# A nanobody against the strand and helix surface of RusA

This site on the crossover junction endodeoxyribonuclease RusA posed a mixed chemical problem. A strand offered backbone groups for hydrogen bonding among charged side chains, while a neighbouring helix presented leucine and tyrosine beside polar asparagines. Hydrogen bonds need precise geometry and nonpolar packing needs complementary shape, so a nanobody had to reconcile the two in one pose.

Target sequence: MKQRFEIPYKPDSMNTHWRIAKNGGQYLSKAGREFRDNVQNYIKLYKYKTYEKSVKVKLDLYFADKRTRDLDNYFKGILDSFKGFLYVDDKQIDKIEATKHIGAGKNYFIIEVEELQ

Starting nanobody: QWQLVESGGGLVQAGGSLRLSCTASGFTFDILAMGWYRQTAGNEREWVAFIGIFGLPNYADSVEGRFTISRDNAKNTVYLQMNSLKPEDTAVYYCAAFAFSPRTRRDSDYWGQGTPVTVSS

The predicted pose of the binder on its target:
Amino acid sequence: MKQRFEIPYKPDSMNTHWRIAKNGGQYLSKAGREFRDNVQNYIKLYKYKTYEKSVKVKLDLYFADKRTRDLDNYFKGILDSFKGFLYVDDKQIDKIEATKHIGAGKNYFIIEVEELQ
Amino acid sequence: QWQLVESGGGLVQAGGSLRLSCTASGFTFDILAMGWYRQTAGNEREWVAFIGIFGLPNYADSVEGRFTISRDNAKNTVYLQMNSLKPEDTAVYYCAAFAFSPRTRRDSDYWGQGTPVTVSS
């Protein structure tokens, strides 16, 4: 079974999602916490299922402007935000498909999650 | 002040069709996600369909393939086309609006007063 959701928040880049502490450890930045919290509060409007087995994730990322963007910069922030919602742990993610859509006039993304059994 | 007004409910024979409408006023409609919910006596309100700010629809399993949610932002209106109606679809149907801003984290839920739908055998 597949689950497919529209998320009306601009995808957050890994460059803004985390910060490095003085001891070398990572922690969520203010922008990262805001993105995660917004996404998690929004997904609660849906009747979602939490998958416990291997999953495929498909991402369609829509950016309003036409700026050149490195697509893979957006994976960790998005995928981390759905831990405990669409899947128990990021380790379940065995396949990712992703497409960026620059110049779309809107900032949002679509996430599709499917169990690979 | 805001208002959500449902219309299109009524009595219909099993196998028939109805089209519900919900017109929103006092909102910036373009930032609303919209949904339809239904309630029978003695039960909790049940989700039926949802349409995102940018138009992606989602349906409860019990109605998928029979119901279609759509939105017309120029008319500030969301629709629920209900086909192949069954007696178990009998309920009061509520329009809901969920306001989101990219700069805020608050959840804001707004509900209409409901429109009754009766599906007879």

All structures and outcomes here were predicted, and none was measured. A script chose the mutations, and each mutant was built from and compared with the working design, meaning the best design up to that point. Residues were numbered sequentially along each chain, without an antibody numbering scheme.

In the starting model, CDR2 residues I53, F54, G55 and L56 made backbone hydrogen bonds with target E6 on the strand, and binder N58 bonded to the backbone of target R4. Binder F50, F98 and F100 covered the patch formed by target Y42, L45 and Y46, and framework W47 rested against target K47.

## The patch around target L45 and Y46

With the mutations A33M/F98G, the complex was predicted to form far less readily. In CDR1, A33 had only grazed target Y42, whereas F98 in CDR3 had packed against target L45. The mutant could not be placed reliably, so its contacts were unknown. Glycine may have uncovered the leucine and loosened the loop, but its effect could not be separated from that of the methionine. The starting design was kept.

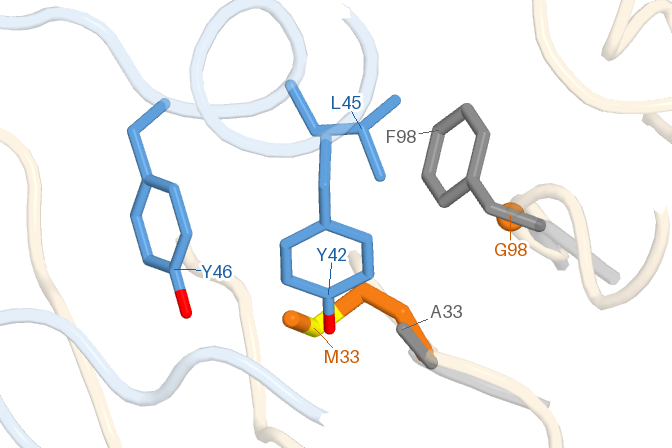
A33M/F98G laid onto the earlier pose, with old side chains in gray, new ones in orange and target Y42, L45 and Y46 in blue. Dashes in these pictures mark polar contacts in a single prediction; some don't hold up in repeat predictions, and the text doesn't count them.

With A33L/F50V in place, the nanobody was predicted to outbind the working design. L33 reached target L45 and Y46, which alanine had not, while the smaller V50 in CDR2 kept target Y46 and gave up L45. CDR3 also adjusted: F100 moved from target Y42 and L45 to N38 and N41, and binder P102 met target Y9. Leucine plausibly supplied a better nonpolar cover for the patch. This mutant became the working design.

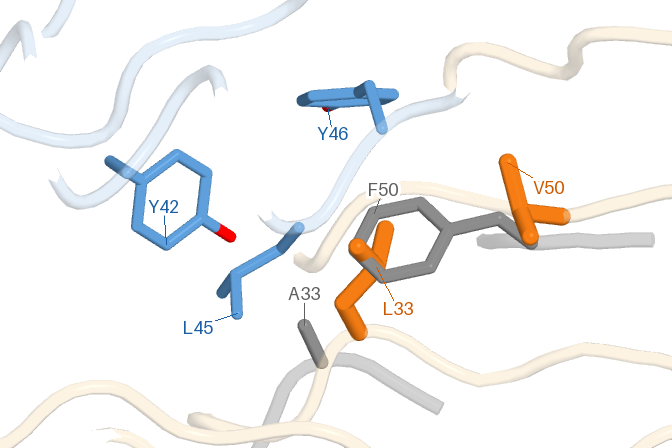
A33L/F50V beside target Y42, L45 and Y46.

Following L33A/F100L, predicted binding was greatly reduced. The mutations removed the leucine lying on target L45 and Y46 and the ring lying on target N38 and N41, and no dependable pose emerged. Shrinking both side chains probably left too little surface against the helix. Neither mutation was retained.

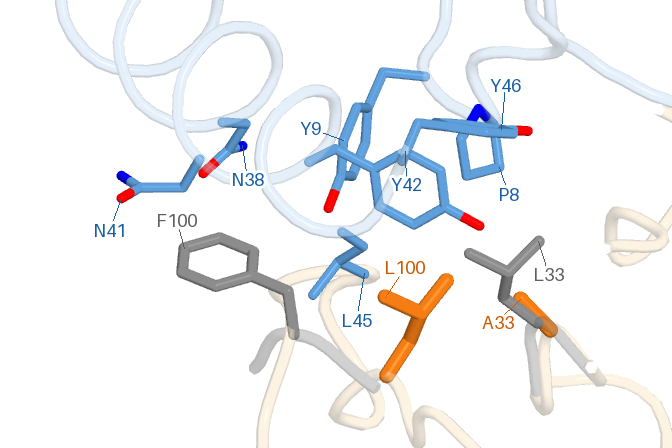
L33A/F100L superimposed on the earlier pose, with target P8, Y9, N38, N41, Y42, L45 and Y46.

When the binder underwent L33A/F98D, its complex was expected to form far less readily. Both original side chains had touched target L45, and the mutant's position was uncertain. Aspartate is costly to strip of water beside a leucine, which may have compounded the loss of packing at binder position 33. The working design was unchanged.

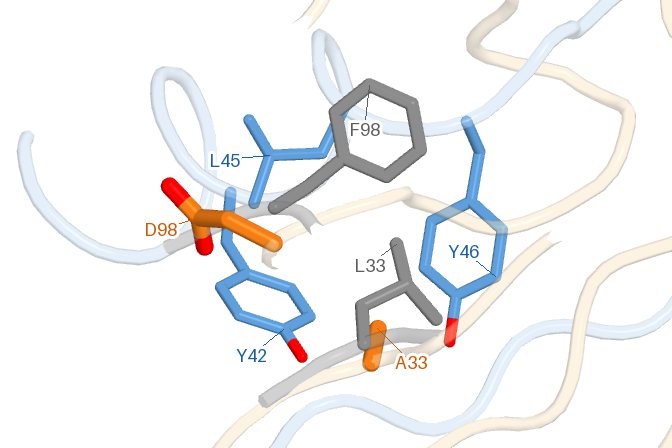
L33A/F98D on the earlier pose, near target Y42, L45 and Y46.

Carrying V50F/S101N, the nanobody appeared in the prediction to outbind the working design. The restored F50 packed against target K47 as well as Y46, while CDR3 position 101 made no persistent contact as either serine or asparagine. Binder L56 gained target I110, although binder P102 lost its packing with target Y9 and N38, and binder R105 lost a salt bridge to target D37. An aromatic ring suits both a tyrosine and the aliphatic stem of a lysine. The result also suggested that the earlier gain had owed more to L33 than to V50. Both mutations were carried forward.

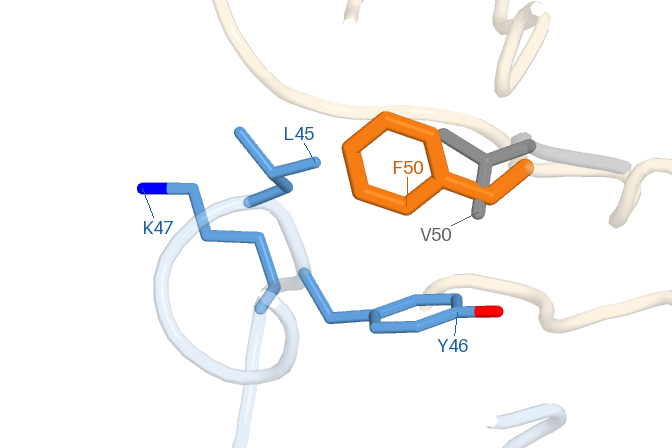
V50F beside target L45, Y46 and K47.

## The strand at target E6 and the helix asparagines

Following I31R/L56A/D107T/D109E, modelled binding was enhanced. Binder L56 had lain across target R4, F5, E6 and I110, whereas A56 kept only the packing and backbone hydrogen bond with E6. Binder positions 31 in CDR1 and 109 in CDR3 had no lasting contact before or after, and position 107 in CDR3 continued to skim target L45. The contacts did not explain the gain, though they showed that the backbone bond did not need a large side chain. All four mutations entered the working design.

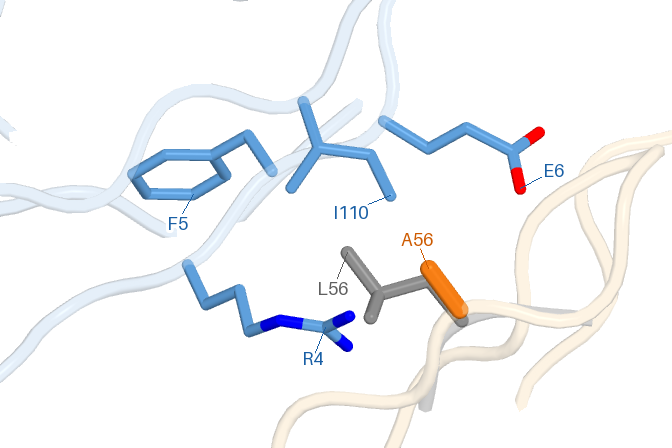
L56A beside target R4, F5, E6 and I110.

With F54L/F100Y, the complex was predicted to form less readily. L54 preserved the backbone bond to target E6 and the packing with E6, K106 and Y108, but lost target P8. Binder F100 had by now packed only against target N41. Y100 reached target Y9, N38, N41 and Y42 and hydrogen bonded to both asparagines. Those additions may have failed to offset the lost ring against proline, or the cost of burying a hydroxyl. The mutant was set aside.

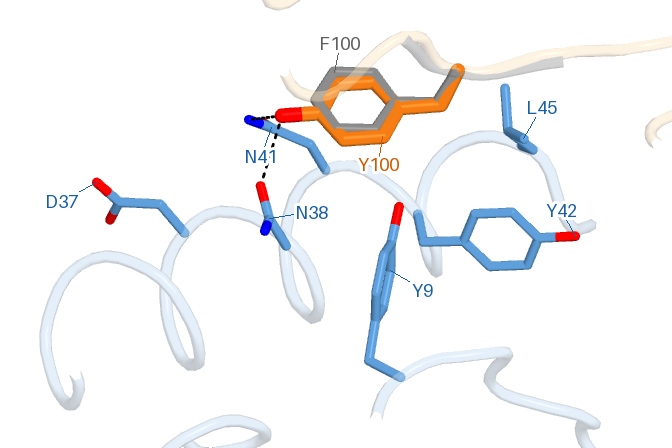
F100Y among target Y9, D37, N38, N41, Y42 and L45.

With P57Q/P102S in place, the nanobody roughly matched the working design in predicted binding. Position 57 in CDR2 remained in marginal contact with target R4, as did position 102 in CDR3 with target Y9 and N38. Both prolines seemed peripheral enough to be exchanged for polar residues with little net effect. The working design kept them.

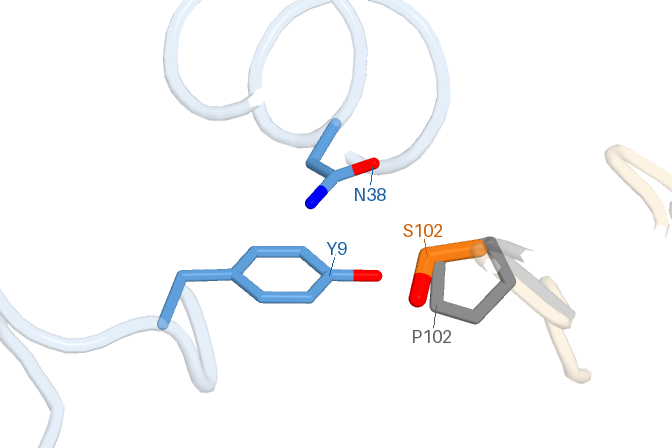
P102S near target Y9 and N38.

Following F54T/P57Y/A99Y/F100Y, computed binding was reduced. T54 added a hydrogen bond to target E6 but no longer touched target P8 or K106. Y57 gained a backbone bond to target R4, Y99 only brushed target L45 as alanine had, and Y100 again spread along the helix and bonded to target N38 and N41. Meanwhile binder G55 and A56 lost their backbone bonds to target E6, and A56 lost its packing there too. Disturbing CDR2 along the strand probably cost more than the new bonds returned, and the mutations were dropped.

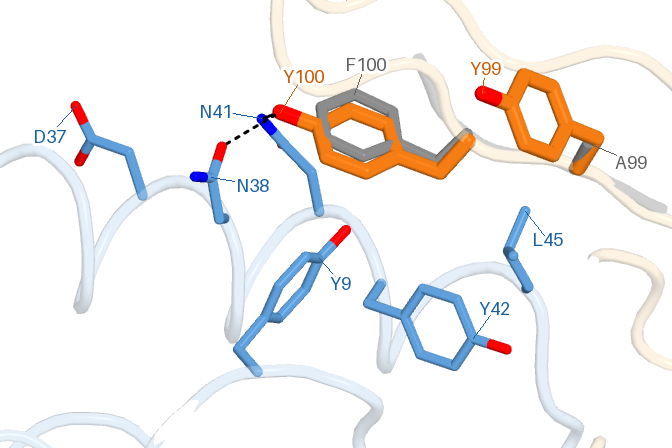
A99Y/F100Y with target Y9, D37, N38, N41, Y42 and L45.

## CDR2 and the side chains facing the helix

After L33A/F98R, the complex was expected to form far less readily. A33 gave up target L45 and Y46 for a glancing contact with Y42. R98 still packed against target L45 and added a hydrogen bond to its backbone. Elsewhere, binder F100 gained target Y42 and binder W47 lost target K47. A new polar bond seemed a poor exchange for nonpolar cover of this patch, although the two mutations could not be judged separately. The working design stood.

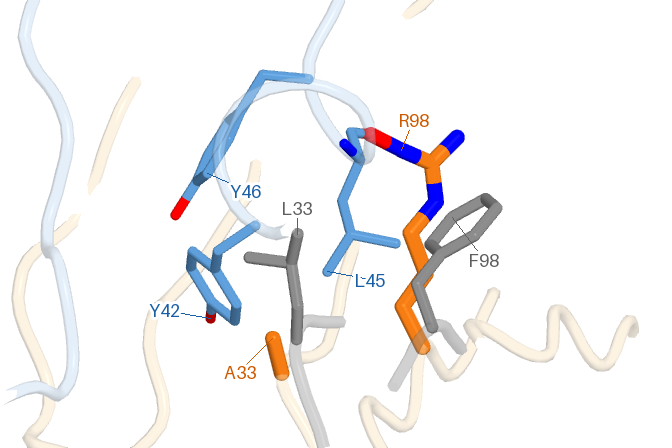
L33A/F98R beside target Y42, L45 and Y46.

With L33F/F50E/I53R/N58M in place, the nanobody was predicted to fall far short of the working design. Binder L33, F50 and N58 had all touched target Y46, I53 had packed against target P8, and N58 had bonded to the backbone of target R4. No trustworthy pose remained for comparison. Two charges in formerly nonpolar positions, a bulkier residue at 33 and the loss of the asparagine amide were all plausible causes. None of these mutations was kept.

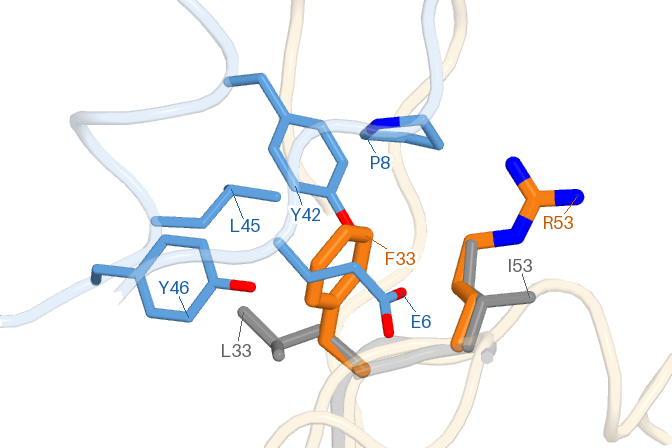
L33F/I53R laid onto the earlier pose, with target E6, P8, Y42, L45 and Y46.

Following G52N/G55K, predicted binding was sharply reduced. In CDR2, G52 had lightly touched target E6 and Y46, and G55 had made a backbone bond to E6. The mutant's contacts could not be assigned with confidence. Glycine fits tight spaces and permits backbone angles that other residues resist, so either new side chain might have distorted the loop. Both glycines stayed.

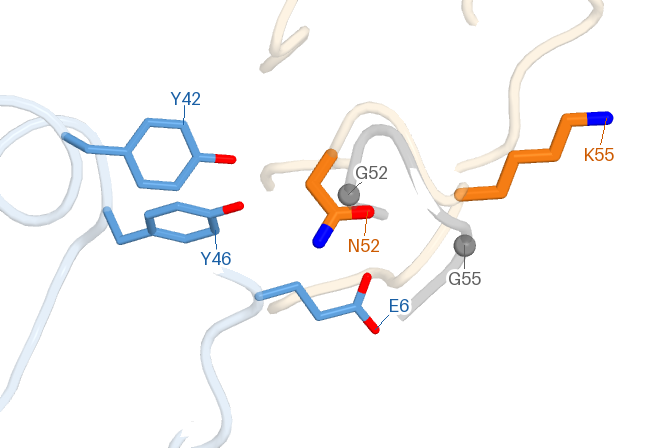
G52N/G55K near target E6, Y42 and Y46.

When the binder underwent G52Y/I53L, its complex was computed to form far less readily. I53 had contributed a backbone bond to target E6 and packing against target P8, and the mutant had no well-defined placement. Leucine changed the branching while preserving the size, so crowding by a tyrosine in place of G52 seemed the likelier cause. This pair was discarded.

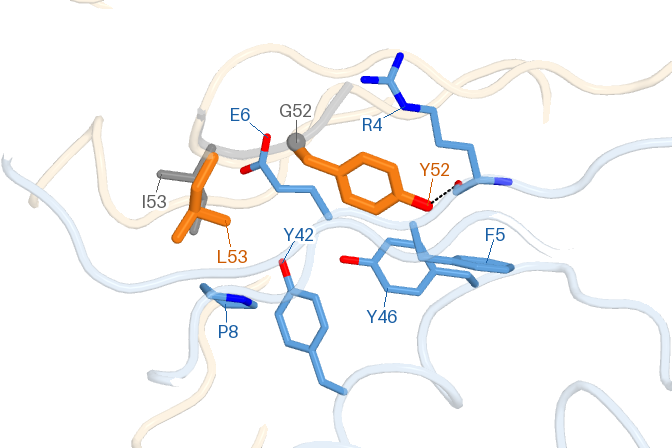
G52Y/I53L with target R4, F5, E6, P8, Y42 and Y46.

Bearing F50E/F100Y, the nanobody was predicted to underperform the working design. E50 still touched target Y46 but lost K47, despite their opposite charges. Y100 packed against target Y9, N38, N41, Y42 and L45 and bonded to both asparagines. Replacing a ring with a carboxylate beside target Y46 was a likely penalty. However, every mutant containing Y100 had fared worse, so the tyrosine itself could not be cleared. The working design retained both phenylalanines.

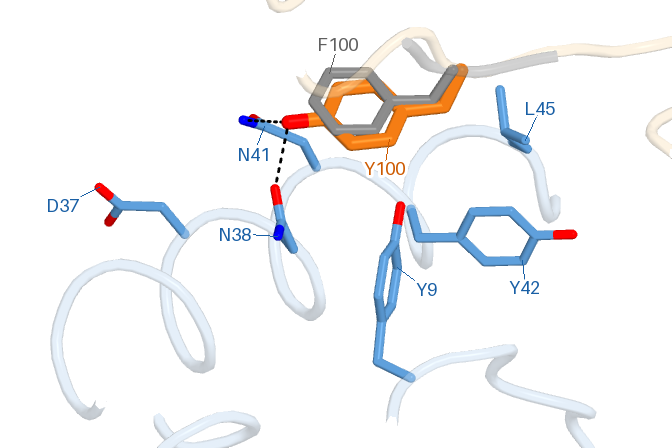
F100Y beside target Y9, D37, N38, N41, Y42 and L45.

Following L33W/F54Y/P57Y/R105N, modelled binding was greatly reduced. L33 had sat on target L45 and Y46, and F54 among target E6, P8, K106 and Y108. Binder P57 and R105 had made only faint contacts, with the strand and helix respectively. Enlarging the two packed residues might have overfilled their sites, but without a reliable pose this remained conjecture. The mutant was not carried forward.

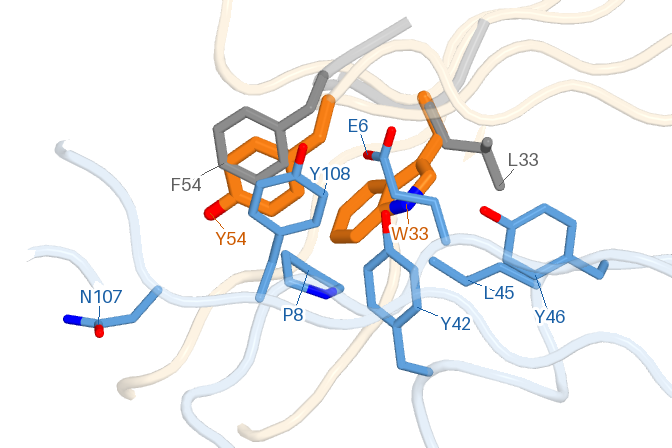
L33W/F54Y superimposed on the earlier pose, with target E6, P8, Y42, L45, Y46, N107 and Y108.

With F50M/G52R, the complex was predicted to form far less readily. Methionine replaced the ring against target Y46 and K47, and arginine replaced the glycine near target E6 and Y46. The prediction did not settle on a binding mode. Asparagine, tyrosine and arginine at binder position 52 had all accompanied large losses, consistent with a lack of room, though each came with another mutation. The working design was retained.

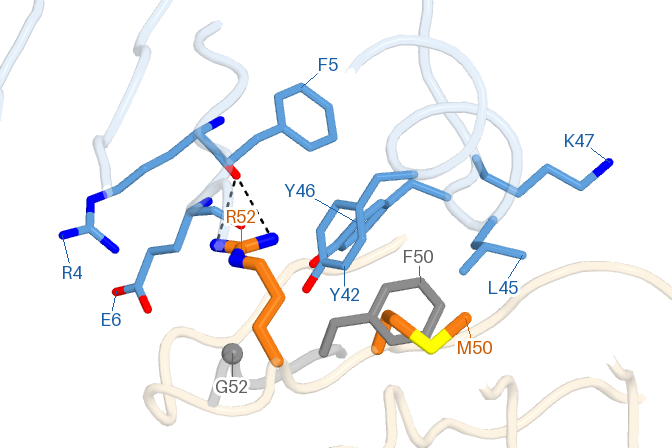
F50M/G52R with target R4, F5, E6, Y42, L45, Y46 and K47.

## The whole interface

The best design overall was the one reached with I31R/L56A/D107T/D109E. It differed from the start by I31R/A33L/L56A/S101N/D107T/D109E, since position 50 had returned to phenylalanine, and it was predicted to bind far better. In its confidently modelled interface, framework Y37 joined W47 against target K47, and framework D61 touched target M1 and formed a salt bridge with target K49.

Final nanobody: QWQLVESGGGLVQAGGSLRLSCTASGFTFDRLLMGWYRQTAGNEREWVAFIGIFGAPNYADSVEGRFTISRDNAKNTVYLQMNSLKPEDTAVYYCAAFAFNPRTRRTSEYWGQGTPVTVSS

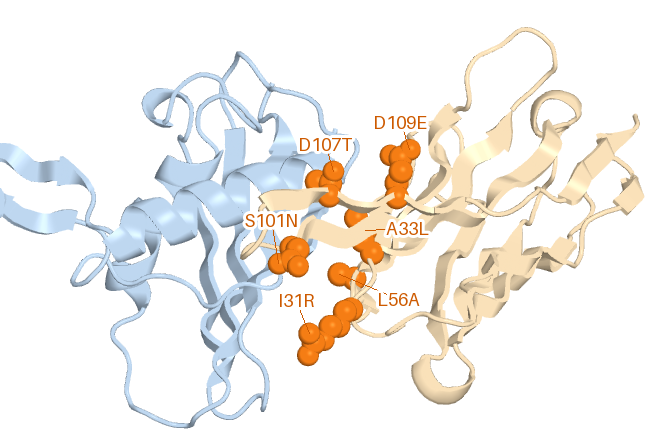
The final complex, with the target in pale blue, the nanobody in pale orange and the side chains that differ from the start as orange spheres.

Along the target strand, the predictions favored a CDR2 whose residues 53 to 56 kept their backbone bonds with target E6, with binder N58 bonded to target R4. The preferred loop had glycines at 52 and 55, nonpolar I53 and aromatic F54 against target P8, and needed no more than alanine at 56. Over target L45, Y46 and K47, they favored a medium-sized aliphatic residue, leucine, at binder position 33, together with aromatic Y37, W47, F50 and F98. Binder F100 against target N41 and acidic D61 beside target K49 completed the interface.

The predictions disfavored combinations that stripped the nonpolar cover from the leucine and tyrosine patch, introduced charge at binder positions 50, 53 or 98, placed a large ring at 33, replaced F54, or added side chains to the CDR2 glycines. Because mutations always came in groups, these positional preferences were inferences. Extra hydrogen bonds, including those from a tyrosine at binder position 100, did not improve predicted binding when existing packing was lost alongside them.